The starting design is a 112-residue nanobody (VHH) that sits against strands and loops of a bacterial DUF4258 domain-containing protein, using its framework as well as its CDR loops. All structures and binding outcomes described here are computed predictions, and none has been measured.

Target sequence: MREVPNQIISLVKDHQVLFSAKARHQLDTGIFDSDDLIHSVLYGQVVKKERDEERAFHYKYTIIGPARSGITIYSCGKIVNLLEKAYFIITFHETR

Starting nanobody: EVQLVESGGGLVQAGGSLRLSCVASGIDISESNLAWYRQPPGNERDWVATIHEELTFYADSVKGRFTVSRDNAKNTLYLQMNSLEPEDTATYYCWDSRYKIWGQGTLVTVSS

Structure prediction before any mutation:
Amino acid sequence: MREVPNQIISLVKDHQVLFSAKARHQLDTGIFDSDDLIHSVLYGQVVKKERDEERAFHYKYTIIGPARSGITIYSCGKIVNLLEKAYFIITFHETR
Amino acid sequence: EVQLVESGGGLVQAGGSLRLSCVASGIDISESNLAWYRQPPGNERDWVATIHEELTFYADSVKGRFTVSRDNAKNTLYLQMNSLEPEDTATYYCWDSRYKIWGQGTLVTVSS
């Protein structure tokens, strides 16, 4: 297990977070809101780091961490640089 | 029948330690995400600590002082509480997220 990289922590603290369409739908219909996902990244642990096959020197991160309620969330995300740099959450779900 | 039963609460002076236990029956805790919550008098139930497989997570207010662990052979969840403060006074509950069940709670009182 590894700490969440400082760059990701900084982006999340500055509210520079984007959500995939799937993740946004889950936030709208589920038990977690965006603050819960942010909390889970800030206080989480990296359980998997894999190379992004489409971008050299870029990584996707699988993080397990607590929502504000303490329920653990599994999320996958990556740093992107669109209009500005952001942490992009691709998928998430409550841990099993 | 699925049950969670907490024990180990009591009266302790500030700076002291207590170890809480939560014995599960009717479920195998090795397959569950388990958590401790606490409810201070007159307040809402707050999250304290979670254990998921080998990962542990703590609320900021208890990090460094409390340790959550489990013994799968005894089907028991533990909370080791050190350096207790009066603000830790609460009824402590264990929670199993898979079965959505609470224990009955155990009262911890920390005096100055």

Residues are numbered sequentially along each chain, not by an antibody scheme. In the binder's CDR2, F57 lies across target G44, Q45, I64, G65, P66 and T72. Beside it, H52 rests against target I64 and T95, L55 touches target M1 and I64, T50 hydrogen-bonds to the backbone of target G70, and the T56 backbone bonds to target Q45.

From the framework, W47 covers target P66, S69 and G70, Y37 hydrogen-bonds to the backbone of target S69, and D60 leans on and bonds to target Y43. Near the target's C-terminus, N33 of CDR1 hydrogen-bonds to target T95 and the R96 backbone, while K100 of CDR3 forms a salt bridge with target E94.

Each variant is made from, and compared with, the working design, meaning the best so far. Mutations always refer to the binder.

Problem: What happens with L55→K/S97→L, in CDR2 and CDR3?

Solution: Predicted binding is much weaker, and the starting nanobody remains the working design. L55 gives up a nonpolar side chain that suits target M1 and I64, while S97, which has no steady contact, becomes larger and hydrophobic. The variant cannot be placed reliably on the target, and the effects of the two mutations cannot be separated.

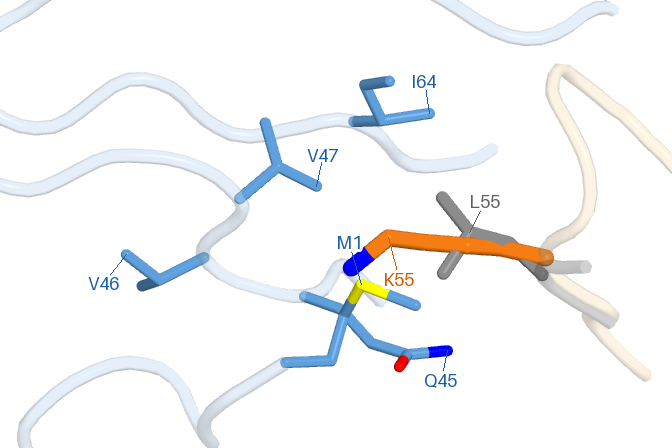
L55→K is laid onto the earlier design's pose, with the old side chain gray, the new one orange and target residues, including M1 and I64, blue. Dashes in these pictures mark polar contacts in a single prediction; the text follows the consensus of the predictions, so the two can differ.

Problem: How does E31→T in CDR1 fare?

Solution: Predicted binding is about the same, so the mutation is not kept. Neither glutamate nor threonine makes a lasting contact here, which probably explains why removing the charge matters little. Binder N33 picks up a hydrogen bond to target T72, without evident benefit.

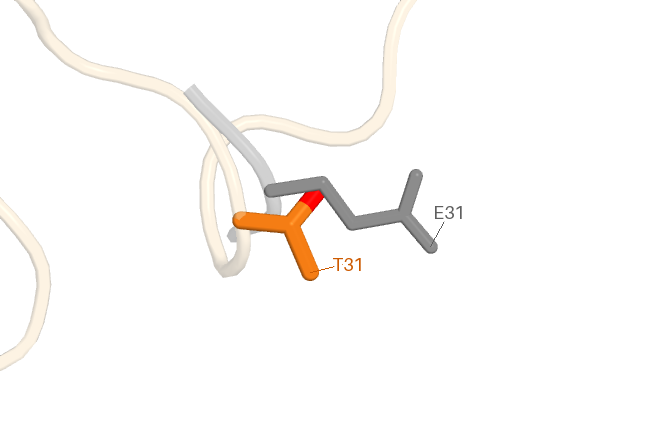
E31→T is shown with the old binder laid onto the new pose and no target residue close enough to draw.

Problem: What does N33→L do in the same loop?

Solution: It is expected to reduce affinity sharply and is set aside. Leucine is close to asparagine in size but cannot reproduce its side-chain hydrogen bonding around target T95 and R96. No dependable pose emerges, so the need for a polar group here is an inference.

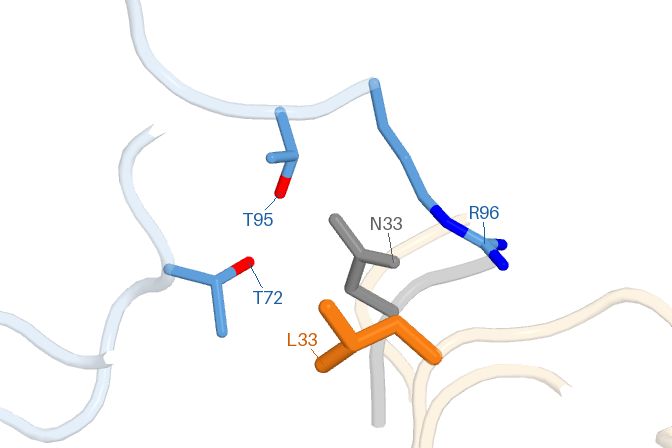
N33→L appears beside target T72, T95 and R96.

Problem: What follows from exchanging one aromatic residue for another in CDR2, with F57→W?

Solution: The modelled interaction gets weaker, and phenylalanine stays. Its ring lies on a patch that includes target G44, G65 and P66, where glycines let it approach the backbone closely. The larger indole may not fit there, though the variant's placement is too uncertain to show this.

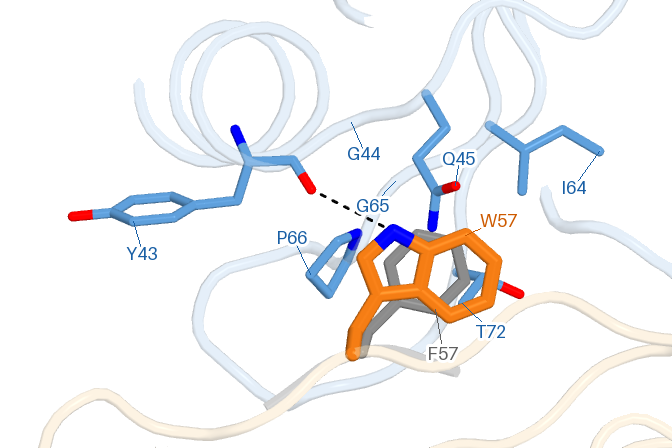
F57→W is drawn with target residues including G44, I64, G65 and P66.

Problem: What is the effect of T50→R in CDR2?

Solution: Predicted binding is weaker, so the working design is unchanged. The short threonine hydrogen-bonds to the backbone of target G70. Arginine can also donate hydrogen bonds, but is probably too long for so close an approach. Its own contacts are unresolved.

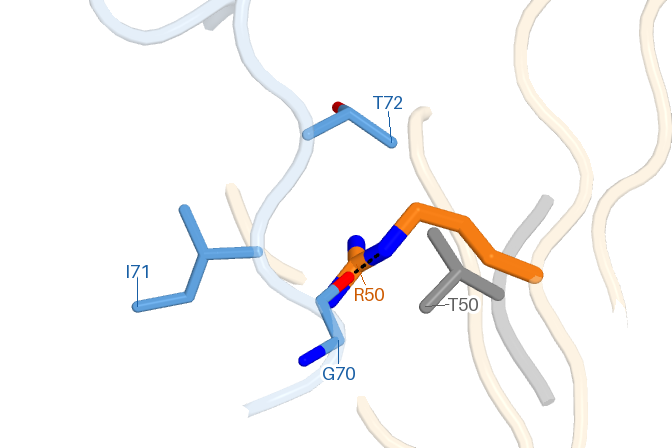
T50→R is shown near target G70, I71 and T72.

Problem: What if two CDR2 residues trade places, as L55→F/F57→L?

Solution: The modelled interaction gets much weaker, and the swap is dropped. Composition is preserved, but the ring leaves the broad patch around target G65 for a position that touches only target M1 and I64. With no trustworthy pose, neither mutation can be singled out, although hydrophobicity alone seems insufficient.

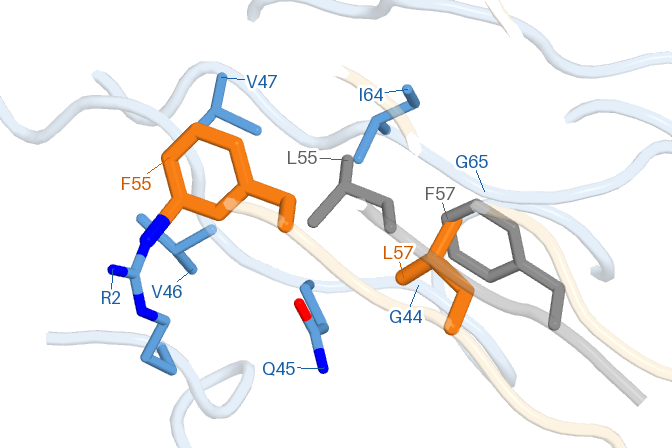
L55→F/F57→L is drawn with target residues including G44, Q45, V47 and I64.

Problem: How does the design respond to F57→K?

Solution: A large loss of affinity is predicted, and the variant is discarded. Lysine replaces a flat ring against target I64, G65 and P66 with a flexible, charged chain. The complex has no clear arrangement, but the patch that F57 covers offers no acidic partner, so burying that charge would probably be costly.

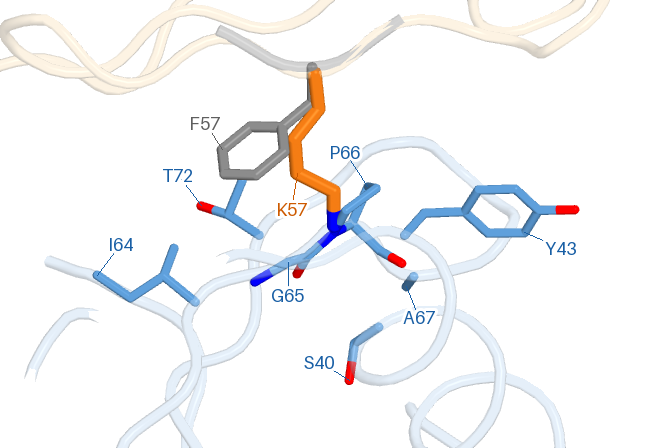
F57→K is laid onto the earlier design's pose, near target Y43, I64, P66 and T72.

Problem: What comes of N33→T in CDR1?

Solution: Predicted binding is stronger, and this variant becomes the working design. Threonine keeps the hydrogen bonds to target T95 and the R96 backbone, and adds a bond between its own backbone and that of R96. In CDR3, S97 now bonds to target E94 and R98 rests against target R96. A shorter polar side chain may let both loops settle closer to the target's C-terminus.

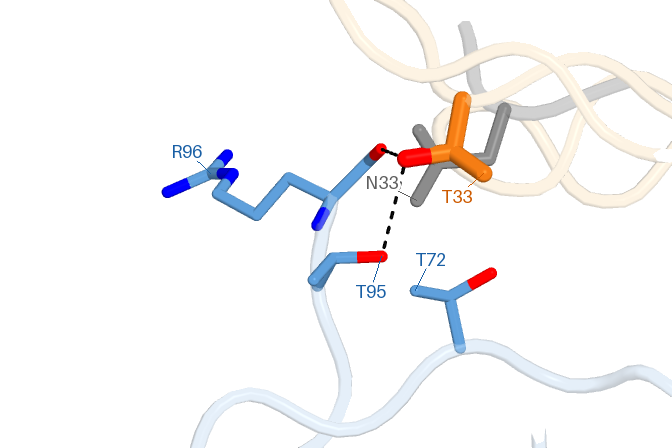
N33→T is shown with target T72, T95 and R96.

Problem: With T33 in place, what does S32→E/H52→R do across CDR1 and CDR2?

Solution: The pair is expected to reduce affinity greatly and is not kept. R52 only grazes target T72, T95 and R96, where histidine sits firmly against I64 and T95. E32 loses serine's faint touch on target R96, and binder T33 loses its hydrogen bonds. Binder D60 regains contact with target Y43, which does not make up the difference. Either mutation could be responsible.

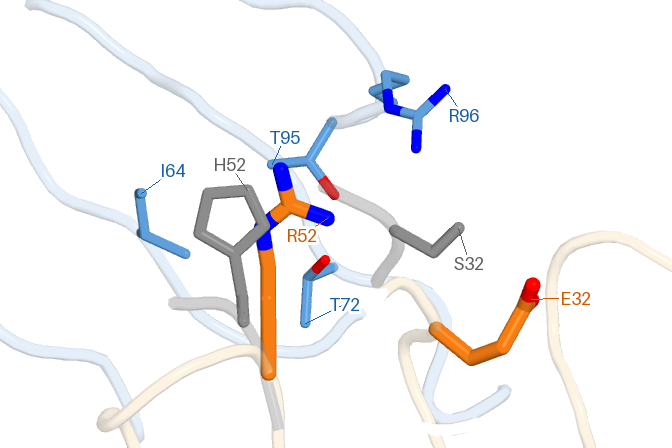
S32→E/H52→R appears with target I64, T72, T95 and R96.

Problem: What is the result of F57→G?

Solution: Predicted binding is far weaker, so F57 remains. Glycine leaves no side chain to cover target G44, Q45, I64, G65 and P66, and also makes the backbone more flexible. No convincing pose is found, consistent with the ring acting as an anchor.

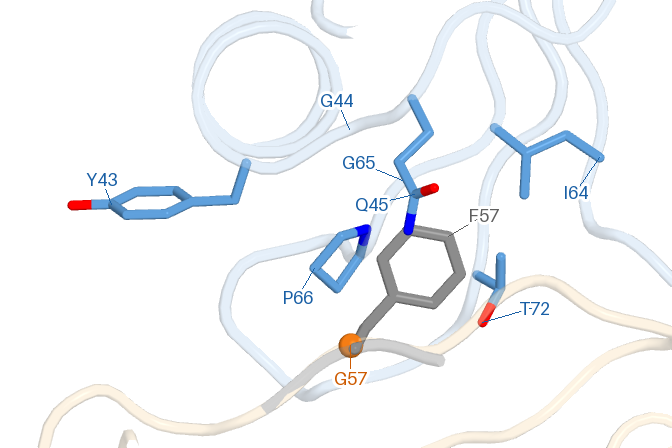
F57→G is laid onto the earlier design's pose, beside target G44, Q45, I64 and P66.

Problem: How does F57→T compare with the working design?

Solution: The modelled interaction is much weaker, and the mutation is rejected. Threonine generally suits a strand, but its small branched side chain probably cannot span the surface from target G44 to P66 as phenylalanine does. Where this variant sits is uncertain.

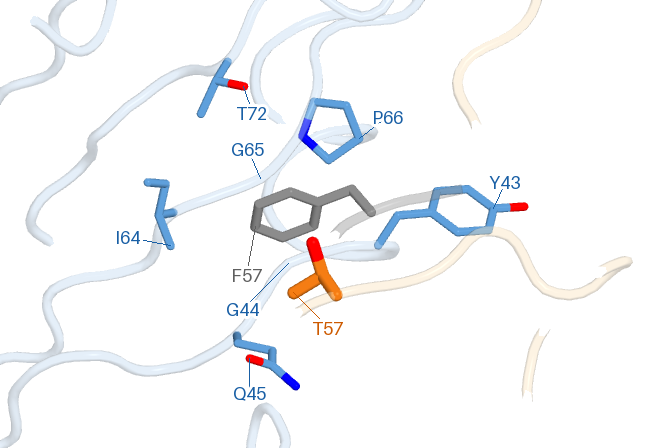
F57→T is drawn among target residues including G44, I64, G65 and P66.

Problem: What happens with S32→D/H52→L?

Solution: Predicted binding is weaker, and neither mutation is carried forward. L52 still meets target T95 but loses I64, and D32 gives up the light touch on target R96. Binder S97 also loses its bond to target E94, although F57 gains target T72 and D60 gains target Y43. Leucine may be a partial substitute for the histidine ring, but its effect is entangled with that of the aspartate.

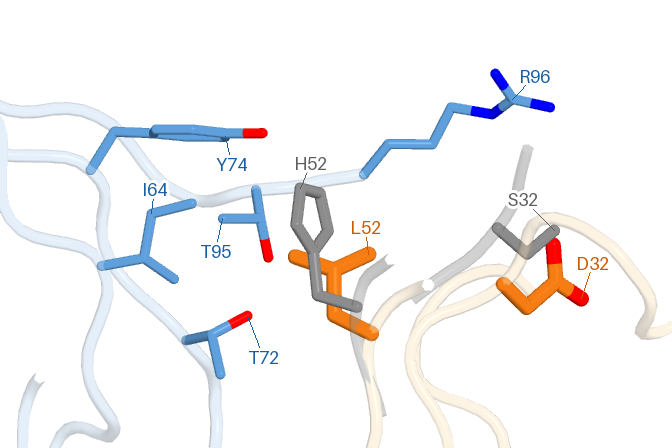
S32→D/H52→L is shown with target I64, T72, Y74, T95 and R96.

Problem: What does K100→Y change in CDR3?

Solution: It is expected to reduce affinity, so lysine stays. The salt bridge to target E94 disappears, and tyrosine finds no stable partner. The S97 bond to target E94 goes too, as do the R98 contact and the T33 backbone-to-backbone bond with target R96, while F57 gains target T72. The charge pair plausibly helps hold this end of the interface together.

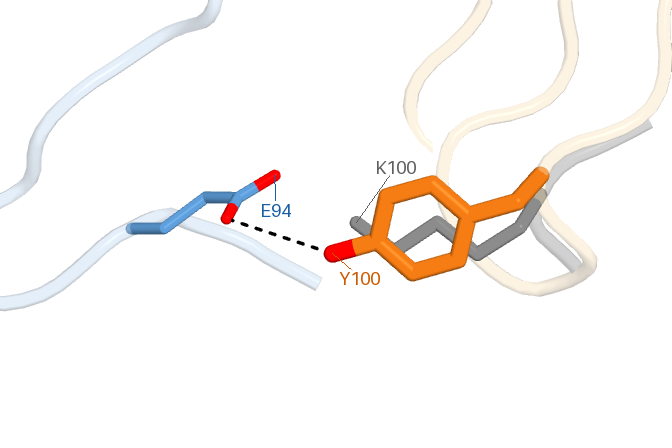
K100→Y appears beside target E94.

Problem: How does E31→T/S97→K fare, in CDR1 and CDR3?

Solution: The modelled interaction gets stronger, and both mutations join T33 in the working design. Where serine offers a hydrogen bond to target E94, K97 forms a salt bridge with it, lies along E94 and R96, and bonds to the T95 backbone. T31 loses a marginal contact with target R96, binder T33 loses its hydrogen bonds, and F57 gains target T72. Lysine is the likelier contributor, since E31→T alone is neutral, though that comparison uses the starting design.

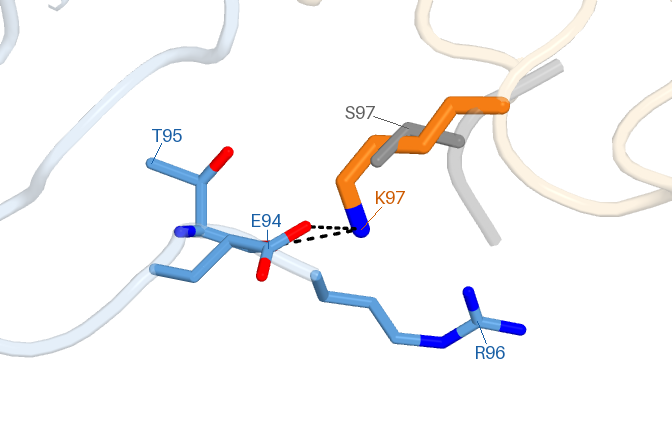
S97→K is drawn with target E94, T95 and R96.

Problem: What is the effect of K97→L on this working design?

Solution: Predicted binding is much weaker, and K97 is retained. Leucine touches target I71 instead, giving up the salt bridge to E94, the bond to the T95 backbone and the contact with R96. This suggests that lysine's charged tip and reach matter more than hydrocarbon bulk.

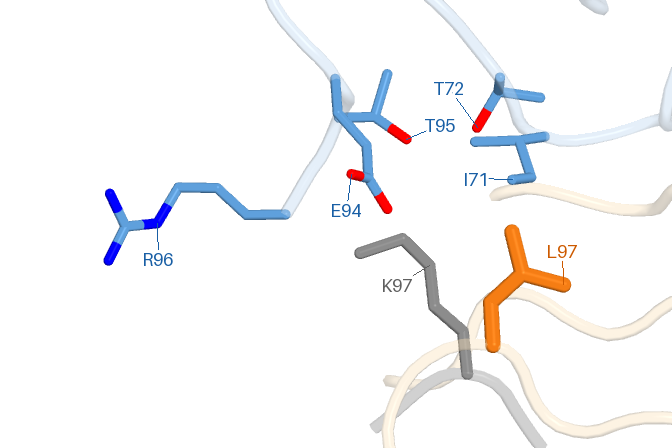
K97→L is shown with target I71, T72, E94, T95 and R96.

Problem: What does F57→W do now that T31, T33 and K97 are present?

Solution: It is expected to reduce affinity severely and is again set aside. Phenylalanine's broad contact around target G65 and P66 gives way to a complex with no reliable arrangement. Weaker predictions in both backgrounds suggest that this patch selects for ring size and shape, beyond aromatic character.

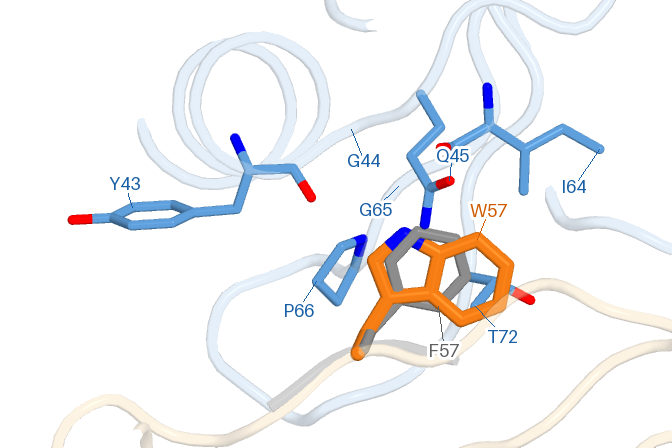
F57→W appears with target residues including Y43, G44, I64 and P66.

Problem: What follows from H52→N in CDR2?

Solution: The modelled interaction gets far weaker, so histidine stays. Asparagine can mimic some of histidine's hydrogen bonding, but here it merely brushes target I64, T72, T95 and R96. Binder T33 recovers a bond to the target R96 backbone, to little avail. The ring's fit against I64 and T95 appears to be what counts.

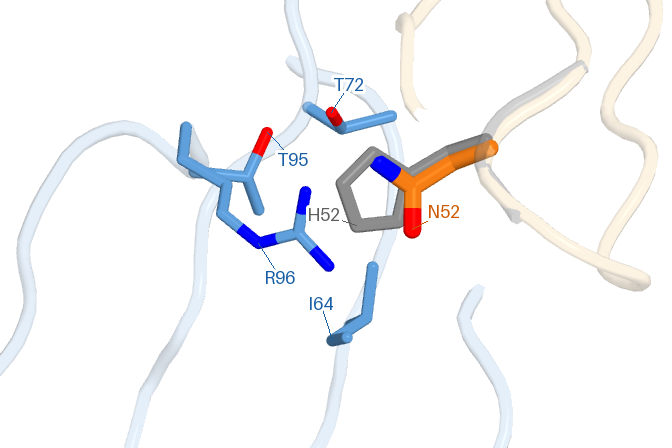
H52→N is drawn near target I64, T72, T95 and R96.

Problem: How does the design respond to T33→D in CDR1?

Solution: The mutation is expected to enhance affinity and enters the working design. T33 at this stage only skims target T72 and R96, whereas aspartate hydrogen-bonds to T72 and T95. Binder K97 also gains a bond to target T95. A carboxylate is a good acceptor for threonine hydroxyls, which may explain the gain.

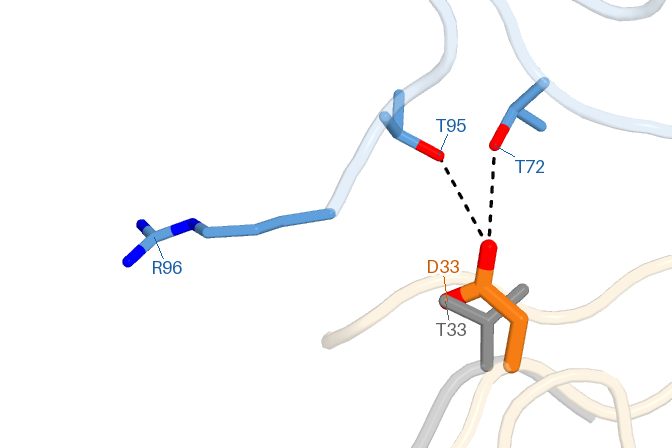
T33→D is shown beside target T72, T95 and R96.

Problem: With D33 present, what comes of H52→T?

Solution: Predicted binding is much weaker, and H52 is kept. Threonine makes no steady contact where histidine meets target I64 and T95. Binder T50 also loses its bond to the target G70 backbone, and D60 its bond to target Y43, so the ring may help seat the wider binding face.

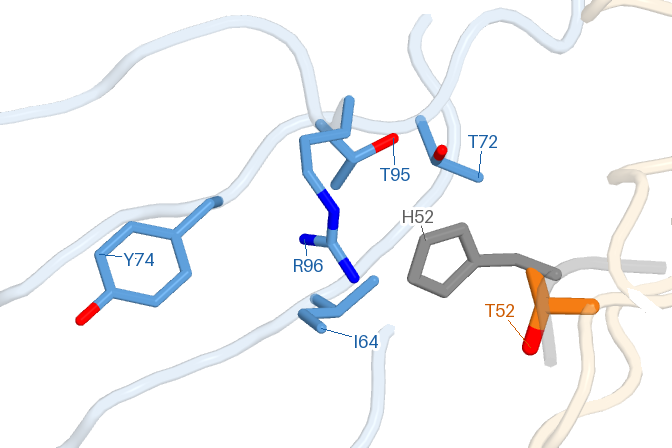
H52→T appears with target I64, T72, Y74, T95 and R96.

The best design overall carries E31→T/N33→D/S97→K relative to the start. Its predicted binding is much stronger than the starting nanobody's, and its interface is modelled with confidence.

Final nanobody: EVQLVESGGGLVQAGGSLRLSCVASGIDISTSDLAWYRQPPGNERDWVATIHEELTFYADSVKGRFTVSRDNAKNTLYLQMNSLEPEDTATYYCWDKRYKIWGQGTLVTVSS

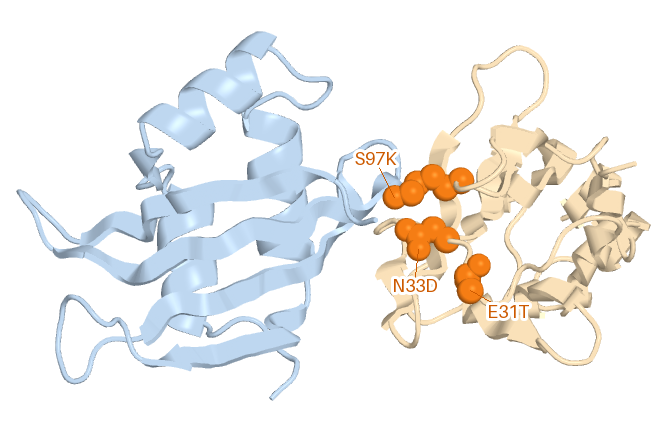
The whole final complex shows the target in pale blue and the binder in pale orange, with the side chains of E31→T/N33→D/S97→K as orange spheres.

Against this target, the predictions favor closely fitted rings in CDR2 together with polar contacts near the target's C-terminus. Binder position 57 does best as phenylalanine, spread over target G44, Q45, I64, G65, P66 and T72, and position 52 as histidine, against target I64 and T95. Position 50 prefers threonine to arginine beside the target G70 backbone. Binder Y37, W47, L55, T56 and D60 complete this face, though none is varied alone.

Position 33 favors a short polar side chain, with aspartate best when K97 is present, bonding to target T72 and T95. Position 97 favors lysine, which reaches target E94 and T95. Lysine is also preferred to tyrosine at 100, although its salt bridge is not among the final design's steady contacts. Position 31 seems to matter little.

The predictions argue against enlarging, shrinking or charging F57, replacing H52 with a small polar residue, and putting leucine at 33 or 97, where the target offers hydrogen-bonding and charged partners.